Mutational analysis of a nanobody designed against a NifU C-terminal domain protein

The target was a NIF system FeS cluster assembly NifU C-terminal domain-containing protein. Its site comprised two helices and a neighbouring strand and cysteine-bearing loop.

Target sequence: MNAPASSRTSSHDARAQRLERIREVVDARVRPDLNADGGDVEVVGIDEDDIVQIRLLGACQGCVSSVHTTTMLVEKAVKAEVPEVRFLEAIP

Starting nanobody: QLQLVESGGGLVQAGGSLRLSCTASGSTAVMGWFRQGPGKEREFVAVITVDDGYTYYVDSVKGRFTISRDNAKNTLYLQMNSLKSEDTAVYYCAASRRLYTGFSYWGKGTRVTVSS

Computed backbone of the complex, before any changes:
């Protein structure tokens, strides 16, 4: 079922739709890797600047540098499908 | 388990070049270089994904350092050009068998000293 075109273009609705697409990408591409290693990921939200907050669960193995590298690779995967995303940041 | 062995460190004058190597004993999905300078925390330098060759660098080395891999030799490289004294560090090879899980395997490091 499709919403009418006029109801789809508010900035709030567009961000909600981007967030849903981001969660789909993460669920399909990223979560399986993390689950295989006993970790997980949460897509927390997207803000007004199109910056996406994620939380890596059980996955902080070794150091902050690994969190940084993982976040950047997730960002690459997300931007390939949702180019409106400015960047991702990992939060505690 | 997966072993990583670095080589190629040494003493070099500022402005010079050096190439680091890291041989992995098994398959990897992502490999990278980190470094730890005197009195500093270990920091990210560069990463490469094995399947598609995507690379990313910390801003301070962009345009000077190049990460690459030789798949036949299972060997990671870091070509370091235009070296500066602030590049002085122990350089560590890192790897993971999975793309998104962070680095679980680390080499013992190879020392790079850049003299002014």
């Amino acid at each position: 079922m499709n919403a009418p075109a006029s109801s789809r273009t508010s900035s709030h609705d567009a961000r909600a739709q981007r967030l849903e697409r981001i969660r789909e990408v993460v669920d399909a591409r990223v979560r399986p890797d993390l689950n295989a290693d006993g970790g997980d990921v949460e897509v927390v939200g997207i803000d007004e600047d199109d910056i996406v907050q994620i939380r890596l669960l059980g996955a902080c193995q070794g150091c902050v540098s690994s969190v940084h590298t993982t976040t950047m690779l997730v960002e690459k995967a997300v931007k390939a499908e949702v180019p409106e995303v400015r960047f991702l940041e990992a939060i505690p | 388990q997966l072993q990583l062995v670095e080589s190629g460190g040494g003493l070099v004058q500022a402005g010079g070049s050096l190439r680091l190597s890291c041989t992995a004993s098994g398959s990897t999905a992502v490999m990278g270089w980190f470094r730890q300078g005197p009195g500093k925390e270990r920091e990210f330098v560069a990463v490469i994904t094995v399947d598609d060759g995507y690379t990313y660098y910390v801003d301070s080395v962009k345009g000077r350092f190049t990460i690459s891999r030789d798949n036949a030799k299972n060997t990671l490289y870091l070509q370091m050009n235009s070296l500066k004294s602030e590049d002085t560090a122990v350089y560590y090879c890192a790897a993971s068998r999975r793309l998104y899980t962070g680095f679980s395997y680390w080499g013992k490091g190879t020392r790079v000293t850049v003299s002014s």

Numbering is sequential along each chain and follows no antibody scheme. The target's first helix presented the acidic D33 and D37, its loop included A59 to C63, and its second helix contributed residues from S65 to A77. All structures were predicted and all binding outcomes inferred from them, with nothing measured. Each round mutated the current lead, initially the starting nanobody, and was judged against it; only improvements were carried forward.

In round 1, S104F on the binder brought predicted binding down. This serine in CDR3, the third complementarity-determining region, had no stable partner, whereas phenylalanine lay against target D37, Q61 and G62. The added contacts did not explain the decline.

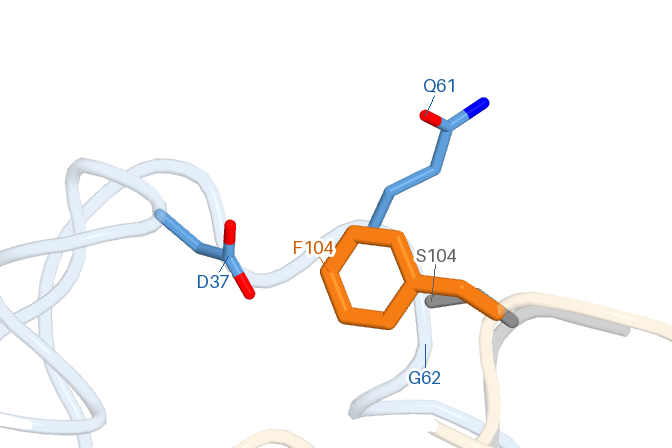
S104F is shown near target D37, Q61 and G62, with the old side chain gray, the new one orange and target residues blue. Each close-up shows one of several predicted models, with close polar atoms joined by dashes; the text goes by what most predictions agree on, which may be fewer bonds.

In round 2, G102L greatly weakened predicted affinity. Leucine reached target C60 and S66, but the backbone hydrogen bonds from binder G102 and Y100 to target T70 disappeared. CDR3, as it then stood, may have been unable to accommodate the larger residue.

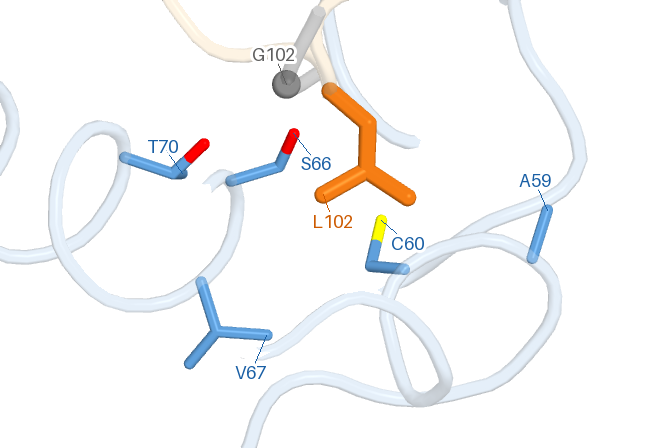
G102L is shown with target C60, S66 and T70.

Introducing Y100I+G102N in round 3 lowered predicted affinity sharply. The tyrosine had bridged both target helices, touching V30, D33, L73 and V74, with backbone hydrogen bonds to D33 and T70. Isoleucine met target L34, D37 and L73 without those bonds, while asparagine only grazed the surface and lost glycine's bond to T70. Either mutation could have been responsible.

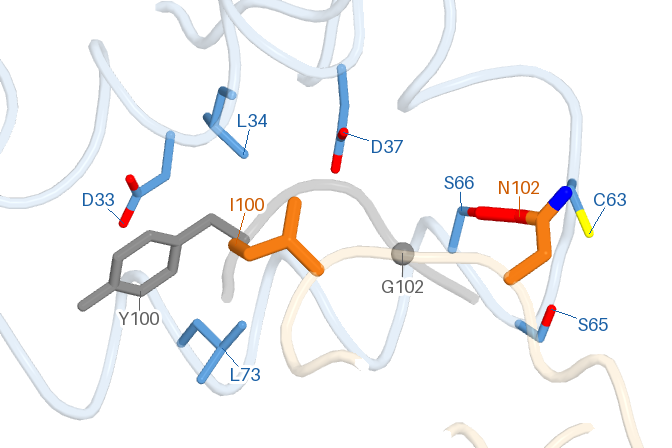
Y100I+G102N is shown with target D33, L34, D37, S66 and L73.

In round 4, Y56N+Y100I pushed predicted binding far downward. Binder Y56, at the edge of CDR2, had rested on target M72. The variant could not be placed reliably, so its contacts were unknown, although both designs containing Y100I had now fared badly.

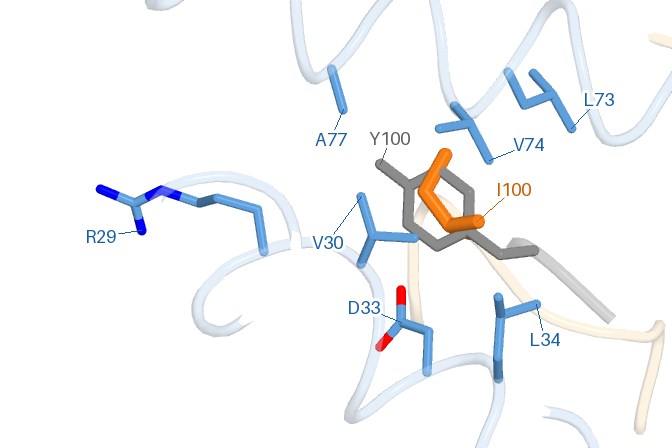
Y100I is shown with target V30, D33, L73 and V74.

With V30I+L99V in round 5, predicted binding stayed about flat. Isoleucine in CDR1 made fuller contact with target L73, and valine preserved leucine's contact with L73 and its backbone hydrogen bond to D33. Binder F103 lost its bond to target S66, possibly offsetting any gain.

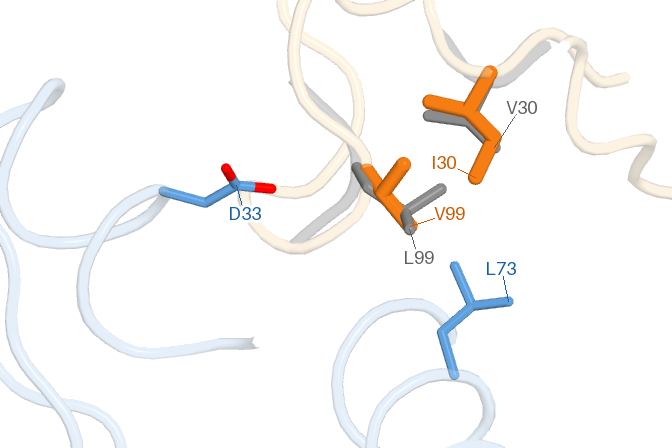
V30I+L99V is shown with target D33 and L73.

In round 6, T49Y+R98I severely weakened predicted affinity. Binder T49 in CDR2 had brushed target L73, while R98 in CDR3 lay against target D33 and A36. No dependable arrangement emerged for the variant. Crowding at position 49 and loss of positive charge beside the acidic helix were both plausible causes.

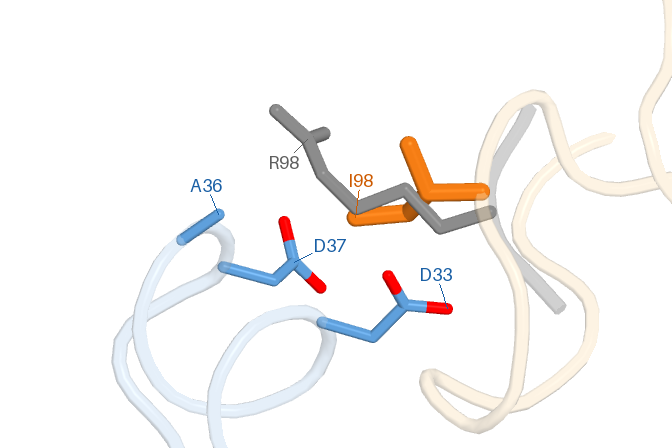
R98I, laid onto the earlier design's pose, is shown with target D33, A36 and D37.

Introducing R98G+F103W in round 7 greatly lowered expected affinity. It removed the arginine again and enlarged binder F103, which had touched target T69 and formed a backbone hydrogen bond to S66. The modelled complex was too uncertain to show which mattered.

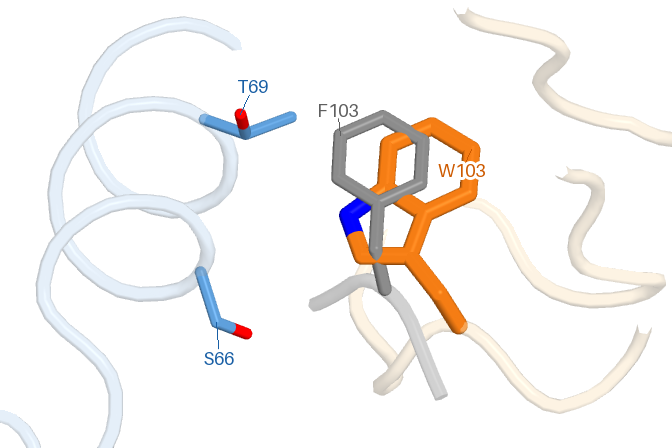
F103W is shown with target S66 and T69.

In round 8, G102L+F103L pushed predicted binding upward, and the variant became the current lead. L102 settled against target V67 and T70, while L103 kept the backbone bond to S66 and shifted its packing from T69 to S66. Binder V30 and T49 also closed on target L73. Since G102L alone had been strongly unfavourable, the smaller neighbour probably allowed L102 to seat differently. Binder Y100 again lost its bond to target T70, so that loss alone could not explain round 2.

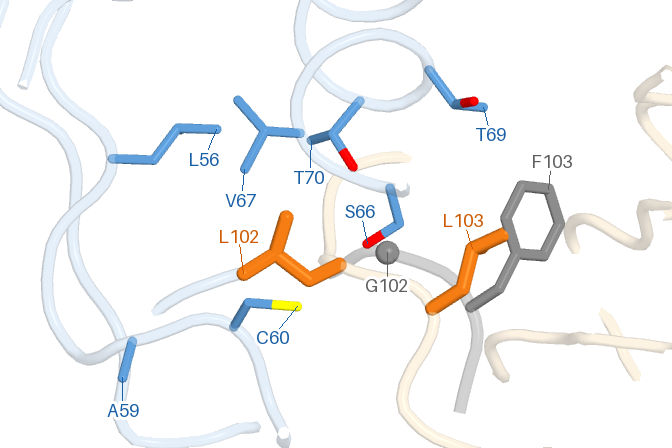
G102L+F103L is shown with target S66, V67, T69 and T70.

With T49F+R98N in round 9, predicted binding fell steeply. In the current lead, T49 touched target L73 and R98 formed a salt bridge with target D37; the variant had no trustworthy placement. Every replacement of R98 had fared badly, suggesting a role for its charge, but each had come with another mutation.

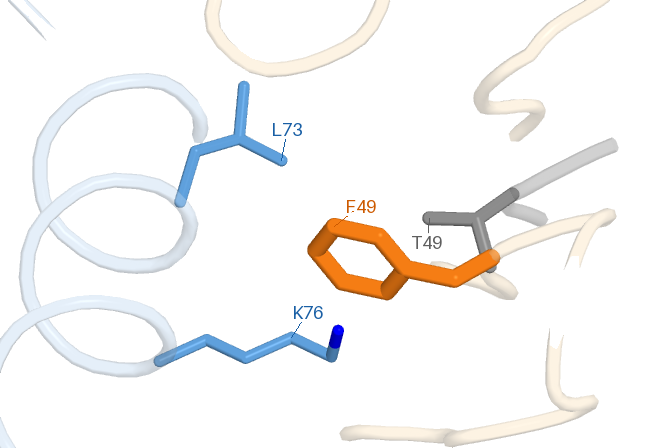
T49F is shown with target L73 and K76.

In round 10, L103P weakened predicted affinity. Proline touched target S65 and S66 but lost leucine's backbone hydrogen bond to S66, and the binder's framework contacts shifted along the second helix. Proline lacks an amide hydrogen and restricts the backbone, either of which may have been costly.

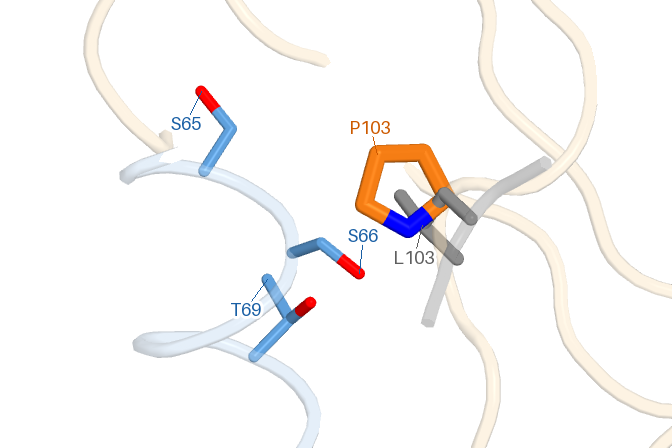
L103P is shown with target S65, S66 and T69.

Introducing Y56F+T101S in round 11 raised predicted affinity, and both mutations were kept. F56 retained target M72 and added L73, a nonpolar patch suited to a ring without a hydroxyl. Where threonine had rested against target D33 and D37, serine formed hydrogen bonds to the D33 backbone and to D37, keeping the backbone bond to T70. Both changes were chemically reasonable, but this round did not separate them.

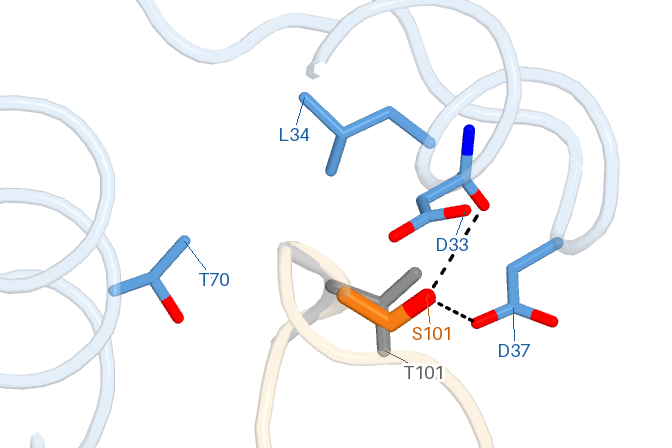
T101S is shown with target D33, L34, D37 and T70.

In round 12, Y54D+S101L drove predicted binding far downward. In CDR2, aspartate exchanged tyrosine's packing against target L73 and K76 for a salt bridge to K76. Leucine lay against target D33, L34 and D37 without serine's hydrogen bonds to the aspartates. The new ion pair apparently could not compensate for the combined losses.

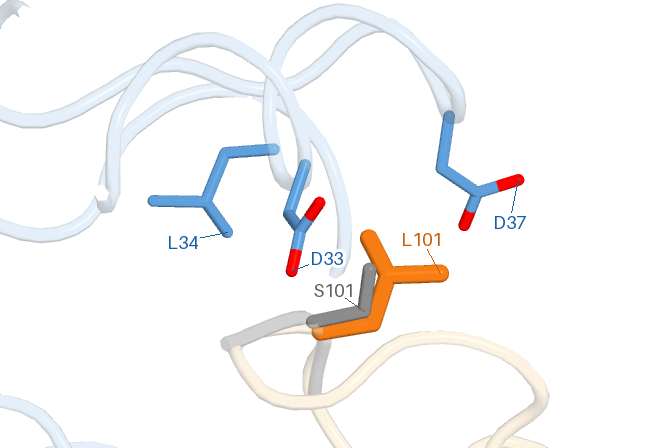
S101L is shown with target D33, L34 and D37.

With L99T in round 13, predicted binding was essentially level. The hydrogen bond to target D33 survived, as it had with valine. This position seemed to act mainly through its backbone, which would explain its tolerance.

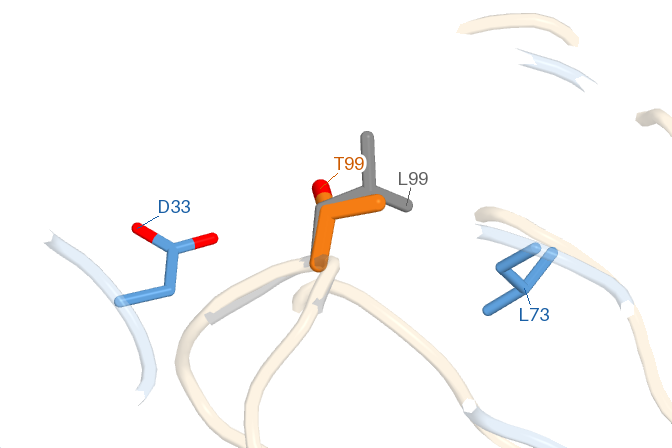
L99T is shown with target D33 and L73.

In round 14, L102I weakened modelled affinity. Isoleucine kept target V67 and T70 but exchanged A59 and C63 for C60, and binder L103 lost its packing against target S66. Branching close to the backbone may have fitted less well between the target's loop and helix.

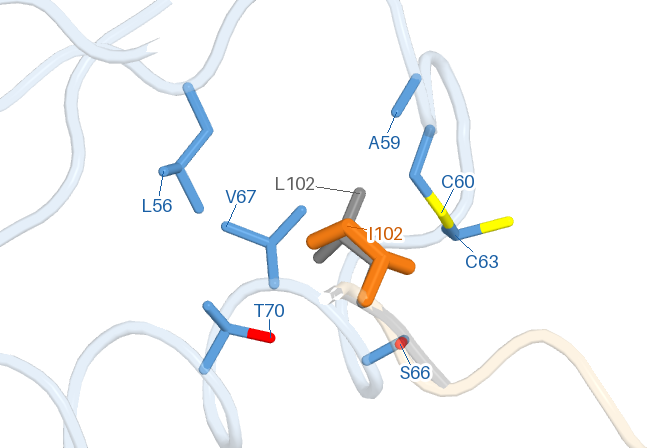
L102I is shown with target A59, C60, C63, V67 and T70.

Introducing F56Y+L102G in round 15 lowered predicted affinity. Both restored starting residues: tyrosine lost target L73, and glycine gave up leucine's packing, only skimming target S66 and T70. Binder S101 also lost its bonds to target D33 and T70, suggesting that the effects spread within CDR3.

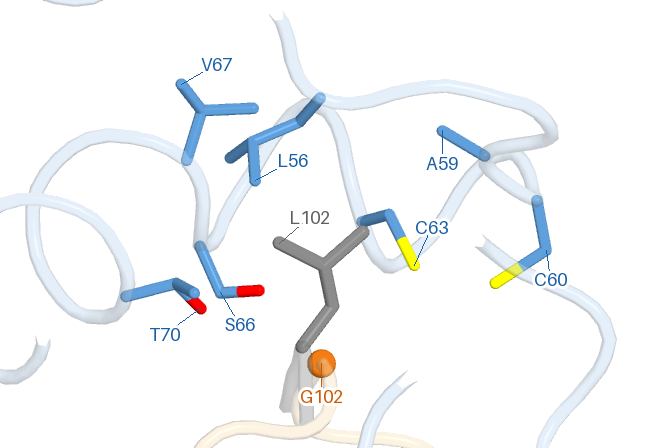
L102G is shown with target A59, C63, V67 and T70.

In round 16, Y54S+L102G pushed computed binding downward. Serine scarcely reached target K76, where tyrosine had covered both L73 and K76, and glycine again vacated leucine's site. Binder S101 lost its bond to target T70 in both glycine reversions, hinting that L102 helped position its neighbour, though neither round isolated that effect.

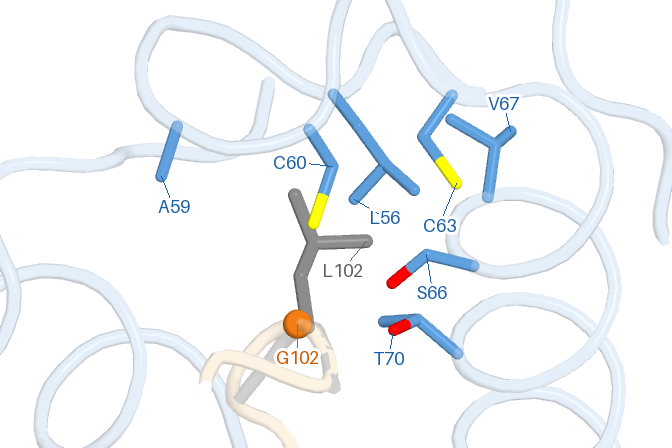
L102G is shown with target C63, S66, V67 and T70.

With L102M in round 17, predicted binding was about unchanged. Methionine kept target C63 and T70 and reached L56 in place of A59 and V67. A flexible hydrophobic chain appeared able to stand in for leucine, which remained in the current lead.

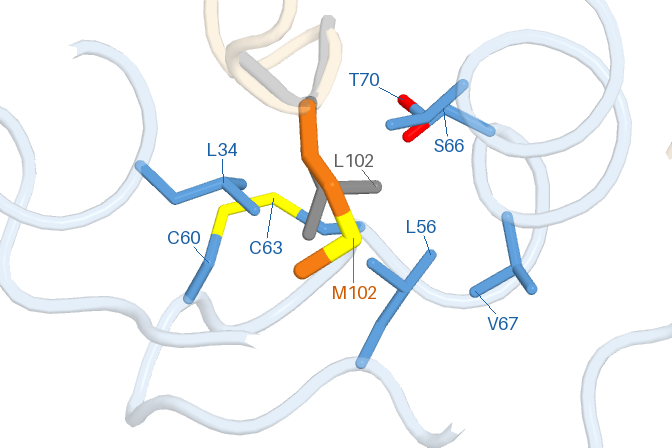
L102M is shown with target L56, C63, V67 and T70.

In round 18, S104F improved predicted affinity and was retained. Serine had only brushed target C60 and C63. F104 lay against target S65, S66 and T69 and formed backbone hydrogen bonds with Q61, while binder L102 gained target L56, C60 and a backbone bond to S66. In round 1 the same mutation had been unfavourable, with the ring beside target D37, Q61 and G62. The intervening mutations, perhaps those next to it in CDR3, had apparently opened a better position.

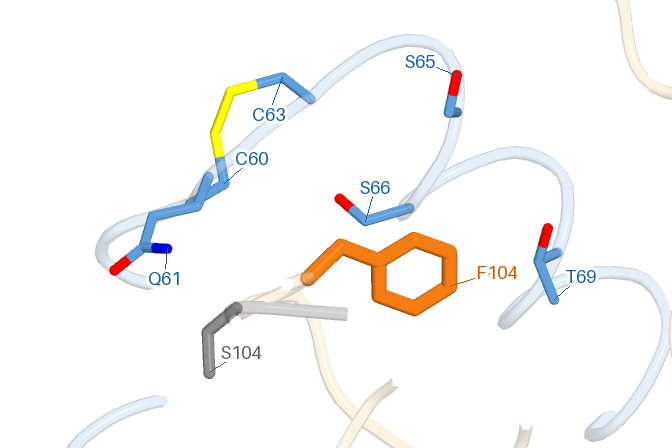
S104F is shown with target Q61, S65, S66 and T69.

The best design overall carried Y56F+T101S+G102L+F103L+S104F. It was predicted to bind far better than the starting nanobody, and its interface was modelled with confidence.

Final sequence: QLQLVESGGGLVQAGGSLRLSCTASGSTAVMGWFRQGPGKEREFVAVITVDDGYTFYVDSVKGRFTISRDNAKNTLYLQMNSLKSEDTAVYYCAASRRLYSLLFYWGKGTRVTVSS

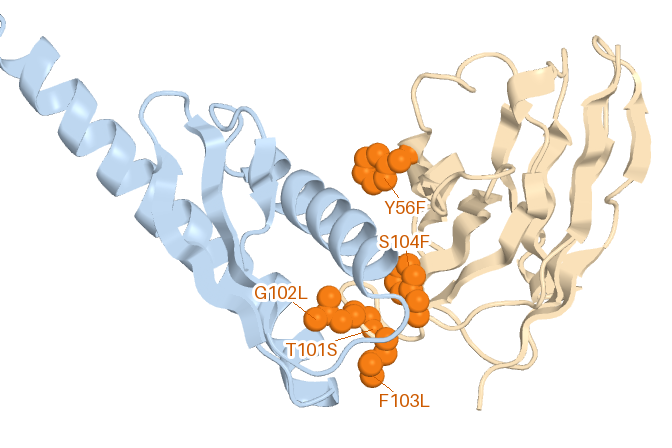
The final complex is shown with the target pale blue, the binder pale orange and side chains that differ from the start as orange spheres.

Taken together, the predictions favoured a CDR3 that met the target's acidic helix with polar groups and its loop and second helix with hydrophobic ones. On the binder, this meant a positive R98 and a small hydroxyl-bearing S101 near target D37, with an aromatic Y100 spanning both helices. Binder Y54 and F56 supplied aromatic packing over target M72, L73 and K76, beside a salt bridge from binder D52 to K76. These preferences rested on paired mutations and modelled contacts, and D52 was never varied. Single mutations showed that position 99 tolerated threonine and that position 102 favoured leucine or methionine over isoleucine.

The predictions disfavoured proline at binder position 103, along with the combinations that removed R98, Y100 or Y54 or placed an aromatic ring at 49. They also disfavoured adding bulk to CDR3 without suitable neighbours: leucine at 102 helped alongside leucine at 103 but not phenylalanine, and phenylalanine at 104 helped only in the remodelled binder.